Target: Intein C-terminal splicing domain-containing protein from Bacillota, possibly a single domain of it.

Target sequence: MELKYNELLQNLRERKFTFTITGIDGTKYENLSIDIPSYHDTAILFHNCKRPDGSTLRGVFSITPSNLIKAELKDNAAGIIVETTQGIYDIKFSL

Starting minibinder: MSLIEEFKEKVKELPKASEEKIESLLDAIENSSSPKQVLEVLHALASKVFGATKEQVKELKEIMKKIMEEFGIDINDPKADKEKLKKIVDKMRQ

Folding the sequences together gives this model.
């Protein structure tokens, strides 16, 4: 099921998740976590995500209305695939 | 006073401003893919992280538009000139 930006925001705000980001150059950051993203009508911001080993990936990733290409809810609502102009987020909801 | 110095001073005046938060804002601007995304991340961070009022957010966005125009960025361009954005952010870090 395809999600608009506001629906994506609402789905993320309600759940805990991990995520994998694949950049347009093929760079991949696997199984990142974050305690609390910054959620706003104009941006979802992922500051200083944590790698699985507990180390911090310094920097920021953002999903905004202007960079969002497509967001699709996975089967059984297990996660979301988000395509952006800057890369693809594979979001997996936690139990 | 330059537009860049005006922007820096107004961000520092925000209720929850800190050096760490300012660096996060500058990183978000520098990593934006379009001028519209610059304004979107600025809006979100100013309101959510810095505690700006609606009026303060509007003012910061107007100053940032003027800065981008001063550096030759077309606000309506669907893609950001990454070198010009980096130049803006570098000057803000000085």

All structures and binding outcomes here came from computation, and none from experiment.

## Round 1: position 45

Replacing L with K at binder position 45 gave a large loss in predicted affinity. The leucine, on helix 3, had packed against the target's own L45, on a strand. The variant could not be placed confidently on the target, plausibly because a charged lysine is a poor partner for that hydrophobic side chain.

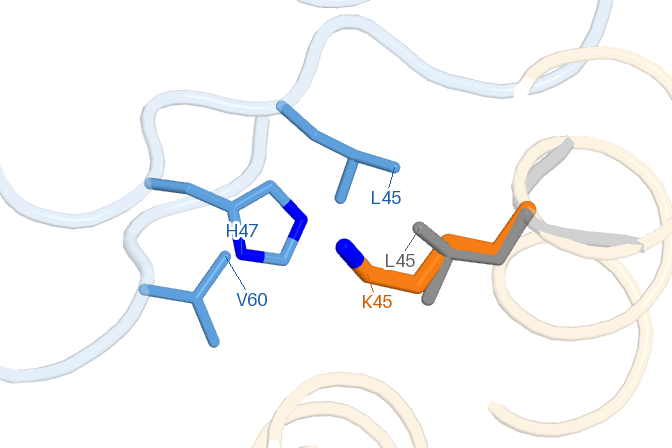
L to K at position 45, overlaid on the earlier pose near target L45, H47 and V60, with the old side chain gray, the new one orange and target residues blue. Here and below, any dashes link polar atoms that lie close in one sampled model; some don't hold up in repeat predictions, and the text doesn't count them.

## Round 2: position 40

The computed effect of E to R at position 40 was strongly detrimental. Binder E40, on helix 3, had packed against target loop residues T42, T64 and S66. It hydrogen bonded to T64, to both the side chain and backbone of S66, and through its own backbone to T42. Arginine left no reliable pose, probably because it donates hydrogen bonds where glutamate accepted them.

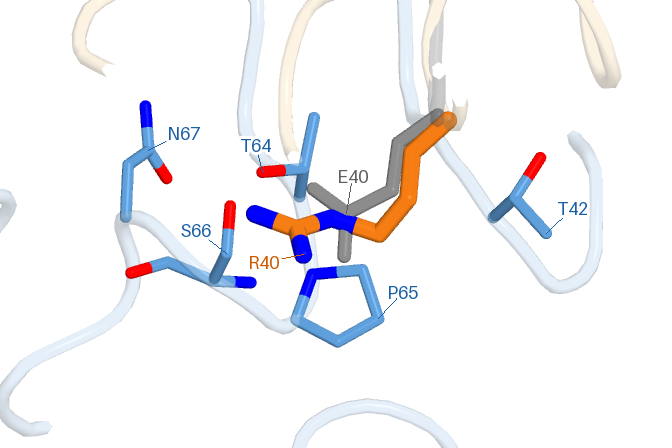
E to R at position 40, overlaid on the earlier pose near target T42, T64 and S66.

## Round 3: positions 40 and 47

Together, E to M at position 40 and S to D at position 47 lowered predicted affinity sharply. Methionine lacks the carboxylate that bonded to target T64 and S66, while aspartate displaced a helix 3 serine that had hydrogen bonded to target H40. The binding mode became uncertain, and either replacement could have been responsible.

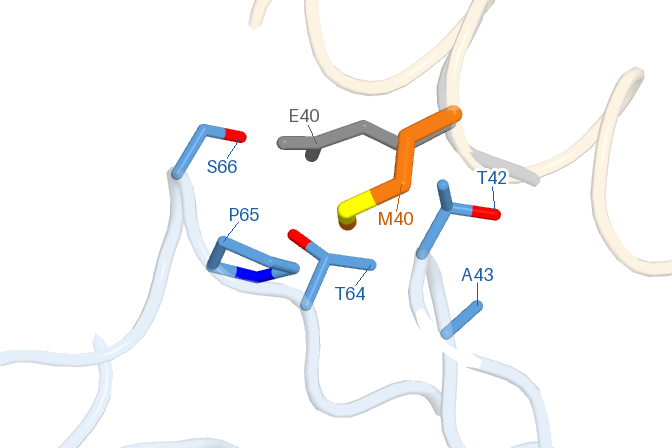
E to M at position 40, overlaid on the earlier pose near target T42, T64 and S66.

## Round 4: position 40

E to L at position 40 appeared to impair modelled binding severely. Leucine offers packing surface but no side-chain hydrogen bonds to target T64 or S66. No dependable complex emerged, suggesting that filling the space was not enough.

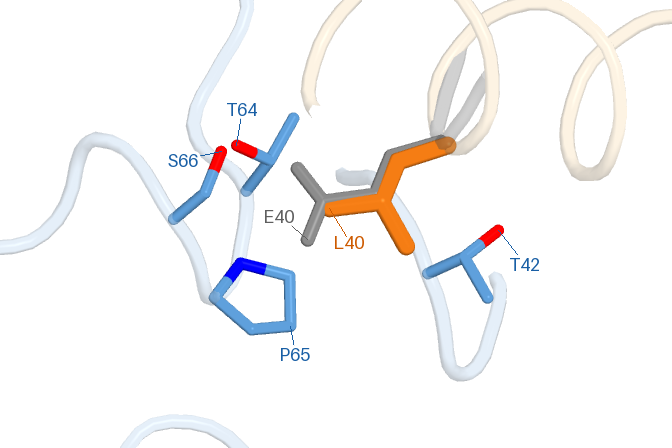
E to L at position 40, overlaid on the earlier pose near target T42, T64 and S66.

## Round 5: position 40

The replacement of E with T at position 40 greatly compromised predicted affinity. Threonine can hydrogen bond, yet this variant also lacked a trustworthy pose. Its short, neutral side chain probably could not reproduce glutamate's reach to target T64 and S66.

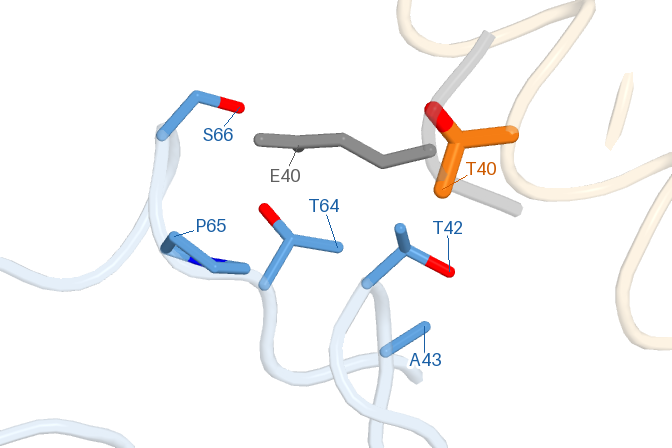
E to T at position 40, near target T42, T64 and S66.

## Round 6: positions 33 and 37

The variant with S to P at position 33 and Q to F at position 37 was predicted to perform far worse than the running best. Binder S33, in the loop before helix 3, had hydrogen bonded to target T85 and packed against Q86. Binder Q37, on helix 3, had hydrogen bonded to target S62 and Q86 and lain against T64 and N67. Neither new side chain can make such bonds, which may explain why no pose was settled, though their effects could not be separated.

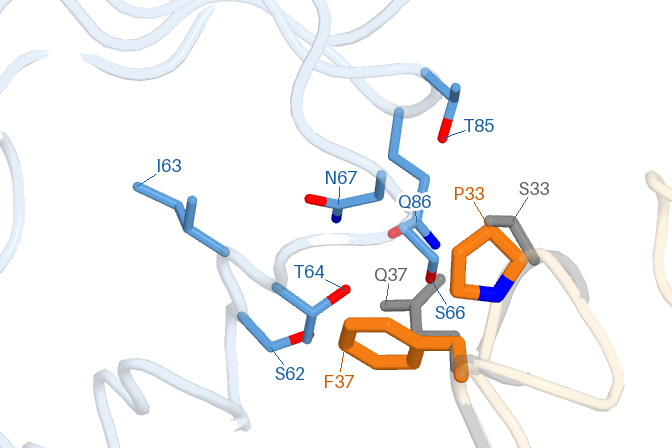
S to P at position 33 and Q to F at position 37, overlaid on the earlier pose near target S62, T85 and Q86.

## Round 7: position 37

Q to R at position 37 brought a steep drop in computed affinity. Glutamine's neutral amide, able to both donate and accept hydrogen bonds, had linked target S62 and Q86. The longer, charged arginine presumably could not fit the same arrangement, and the model found no convincing placement.

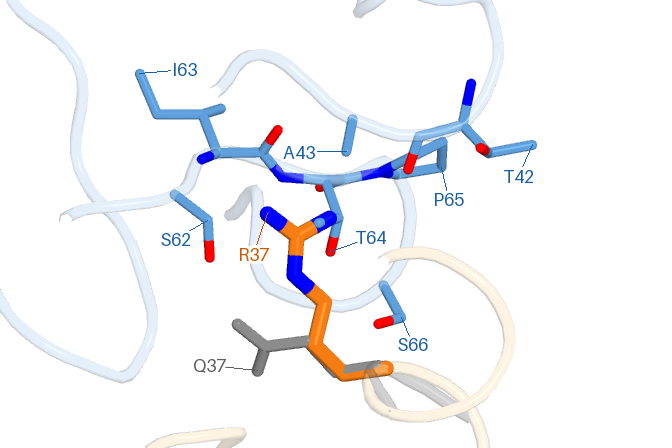
Q to R at position 37, overlaid on the earlier pose near target S62, T64 and S66.

## Round 8: position 41

The effect of V to W at position 41 on predicted binding was very unfavorable. This helix 3 valine had only grazed target A43, L45, S62 and T64. With tryptophan the pose was unresolved, suggesting that those light contacts did not mean there was room for a large ring.

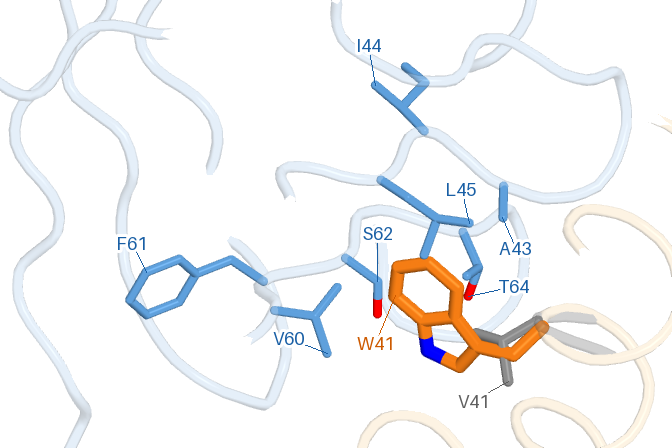
V to W at position 41, overlaid on the earlier pose near target A43, L45, S62 and T64.

## Round 9: positions 31 and 45

Combining N to I at position 31 with L to H at position 45 greatly lowered modelled affinity, and no credible complex remained. Binder N31, on helix 2, had bonded to target Q86 through its backbone, which isoleucine could in principle still do. Histidine put a polar ring where leucine had met target L45. That echoed round 1, but neither replacement was tested alone.

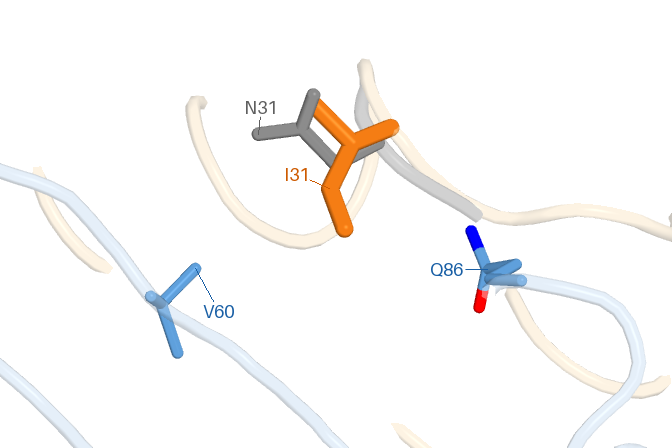
N to I at position 31, overlaid on the earlier pose near target V60 and Q86.

## Round 10: position 24

S to R at position 24 was predicted to weaken binding greatly. The serine, on helix 2, had just brushed target H47. Arginine gave no assured pose, perhaps because it brought bulk and positive charge toward a region that also held target R58.

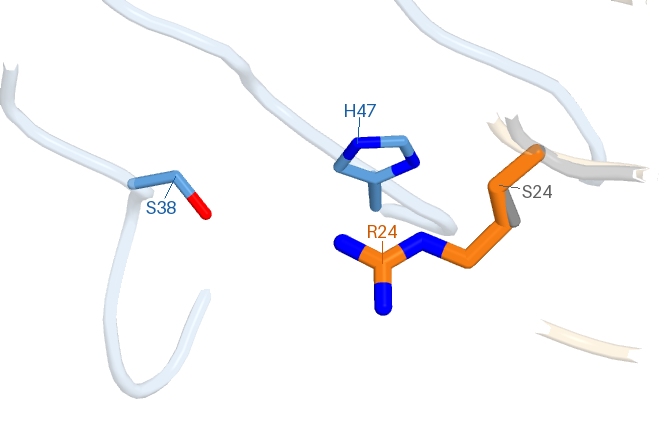
S to R at position 24, overlaid on the earlier pose near target S38 and H47.

## Round 11: positions 23 and 47

The paired replacements E to N at position 23 and S to A at position 47 greatly boosted predicted affinity, and both were carried into a new running best. On helix 2, binder E23 had skimmed target R58, whereas N23 made no lasting contact. Binder A47 only brushed target H40, giving up the serine's hydrogen bond.

These diminished contacts did not explain the gain. Alanine favors helices and might have steadied helix 3, but neither replacement could be credited individually.

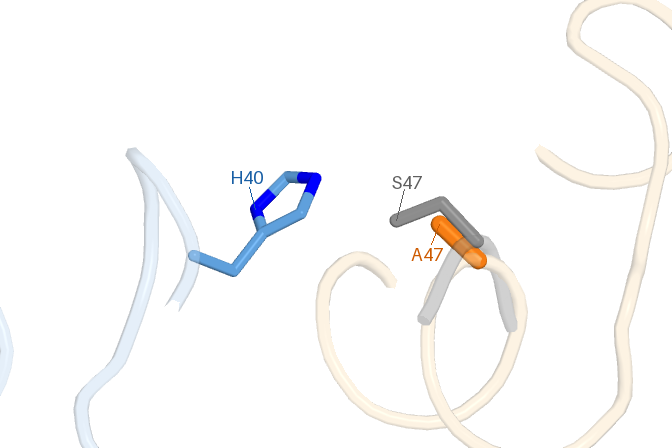
S to A at position 47, near target H40.

## Round 12: position 37

On the updated background, the variant with Q to R at position 37 performed far worse than the running best in the predictions. Binder Q37 had still bonded to target S62 and Q86 and packed against N67. Arginine again left the placement uncertain, supporting the idea that this site suited a neutral amide.

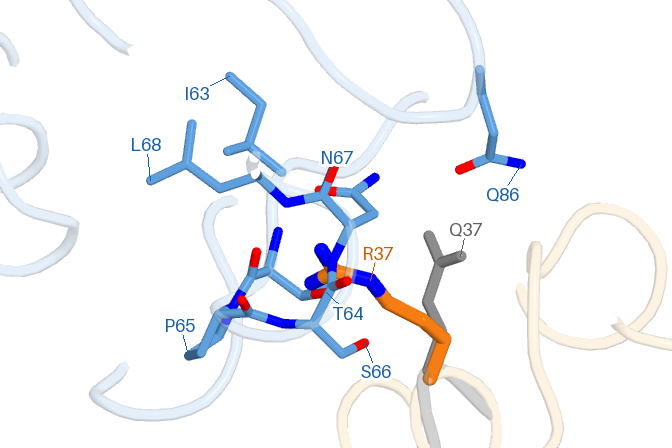
Q to R at position 37, overlaid on the earlier pose near target T64, N67 and Q86.

## Round 13: position 40

E to K at position 40 produced a major loss in computed affinity, with no reliable pose. Glutamate's network with target T42, T64 and S66 had persisted in the running best. Like arginine, lysine reverses the charge and probably could not stand in as a hydrogen bond acceptor.

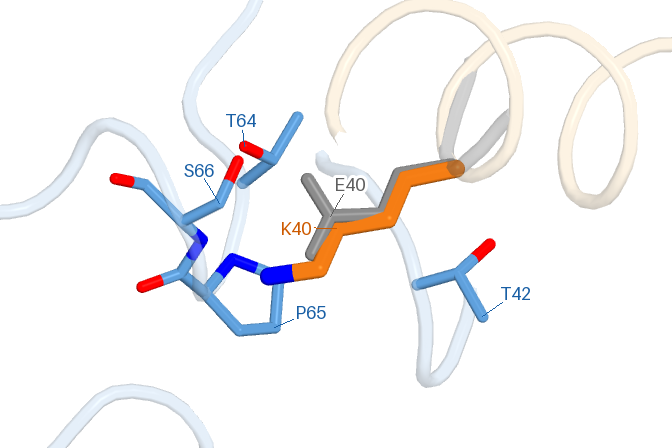
E to K at position 40, overlaid on the earlier pose near target T42, T64 and S66.

## Round 14: position 24

The predicted effect of S to D at position 24 was favorable, and this variant became the running best. By this stage binder S24 had been packing against and hydrogen bonding to target H47. Aspartate instead formed a salt bridge with target R58 and packed against V60, while binder A44 gained contact with target L45. Pairing opposite charges was a likely source of the gain, consistent with arginine's result in round 10.

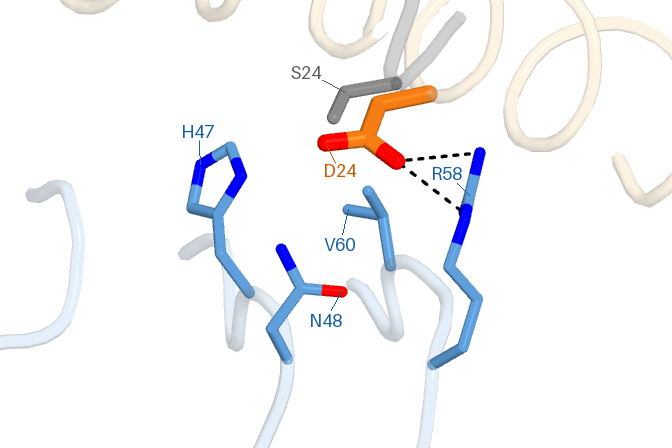
S to D at position 24, near target H47, R58 and V60.

## Round 15: position 24

D to A at position 24 lowered predicted affinity drastically. Alanine could not keep the salt bridge to target R58, and the complex was no longer modelled with confidence. Since serine had been workable, the likely problem was the lack of any polar group to engage either target R58 or H47.

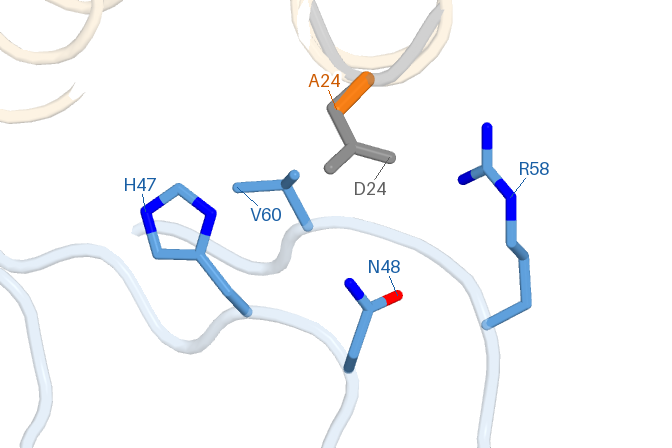
D to A at position 24, overlaid on the earlier pose near target H47, R58 and V60.

## Round 16: position 45

L to W at position 45 appeared to leave computed binding about unchanged, so leucine was kept. Tryptophan retained the packing against target L45 and also reached H47 and V60. This patch evidently had room for a larger hydrophobic group, although the added contact brought no clear benefit.

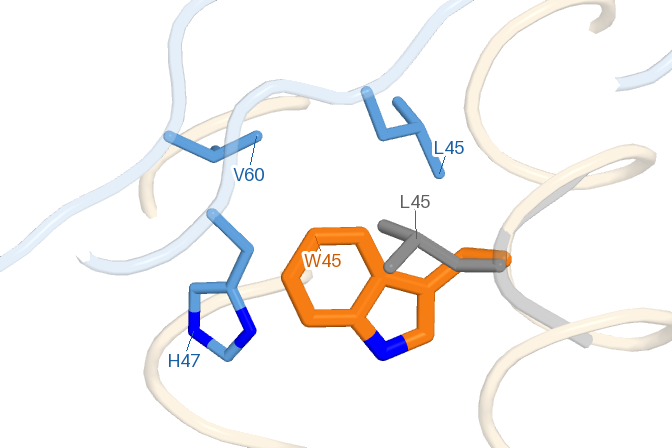
L to W at position 45, near target L45, H47 and V60.

## Round 17: position 40

The replacement of E with P at position 40 severely compromised modelled affinity and left the pose in doubt. Proline removed the carboxylate that bonded to target T64 and S66. It may also have distorted helix 3, where this residue's backbone had bonded to target T42.

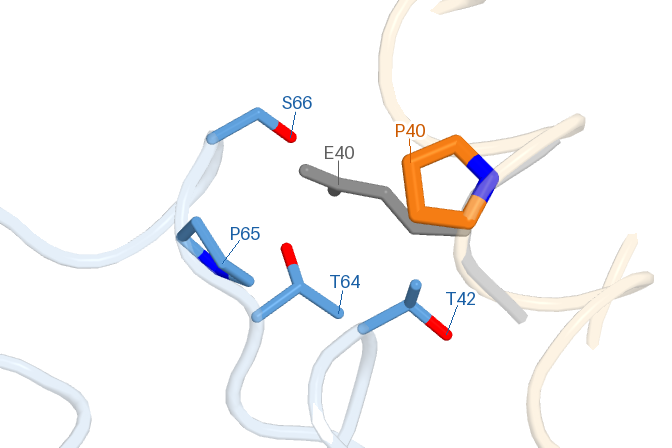
E to P at position 40, overlaid on the earlier pose near target T42, T64 and S66.

## Round 18: position 42

The variant with L to A at position 42 was predicted to outperform the running best and took its place. Neither side chain at this helix 3 position touched the target consistently, and binder A44 lost its backbone hydrogen bond to target T42. The contacts therefore did not account for the gain, which might have come from altered packing within the binder.

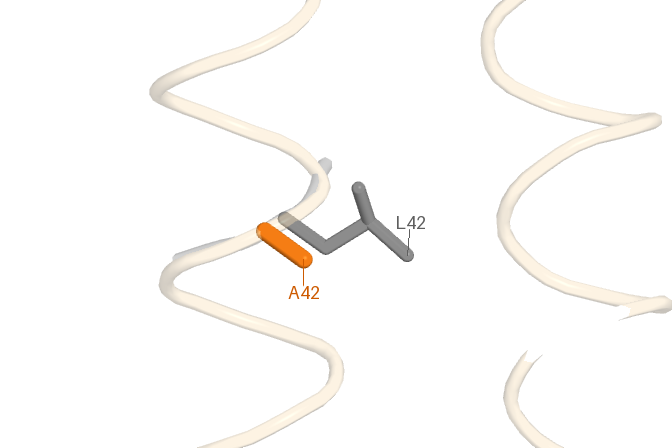
L to A at position 42, with no target residue close enough to be drawn.

## Round 19: position 45

L to A at position 45 gave a loss in predicted affinity and was not kept. Alanine barely reached target L45, where leucine had packed. Elsewhere, binder D24 and A28 gained contact with target V60, and binder K36 with target S66. However, binder D24 lost a hydrogen bond to target H47 that it had in the running best, and binder K48 lost contact with target S38. Alongside tryptophan's result, this suggested that the position needed hydrophobic bulk.

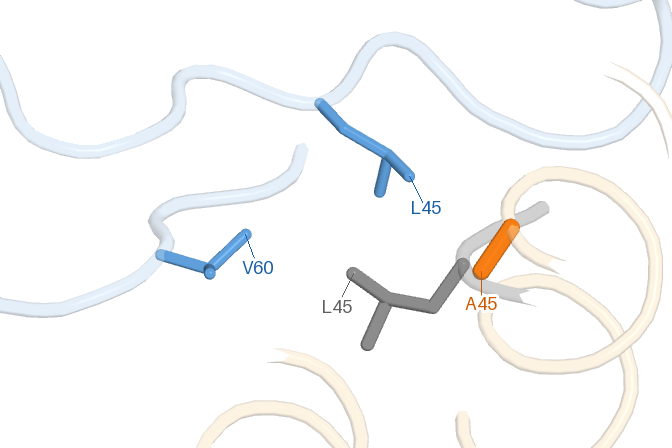
L to A at position 45, near target L45 and V60.

## The final design and the target's preferences

The best design overall came from round 18, with E to N at position 23, S to D at position 24, L to A at position 42 and S to A at position 47. It was predicted to bind far better than the start, through a confidently modelled interface.

Final sequence: MSLIEEFKEKVKELPKASEEKINDLLDAIENSSSPKQVLEVAHALAAKVFGATKEQVKELKEIMKKIMEEFGIDINDPKADKEKLKKIVDKMRQ

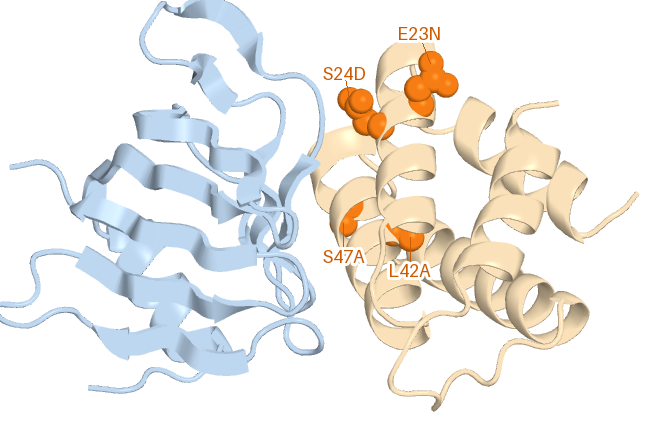
The final complex, with the target pale blue, the binder pale orange and side chains that differ from the start as orange spheres.

The predictions favored keeping two polar anchors on helix 3: E40, bonded to target T42, T64 and S66, and Q37, bonded to target S62 and Q86. Every variant that changed either fared far worse. Nearby, binder N31 and S33 held target Q86 and T85, though neither was varied alone.

On helix 2, the predictions favored a short acidic side chain at position 24. In the final model D24 hydrogen bonded to target H47, and both it and binder E20 formed salt bridges with target R58. At position 45 they favored leucine or tryptophan against target L45. Binder H43, A44 and K48 added packing around target H40. Alanine was preferred at position 42 and, together with N23, at position 47, for reasons the contacts left open.

The changes to avoid, by these predictions, were replacing E40 or Q37, putting arginine or alanine at position 24, crowding position 41 with tryptophan, and making position 45 positively charged or small.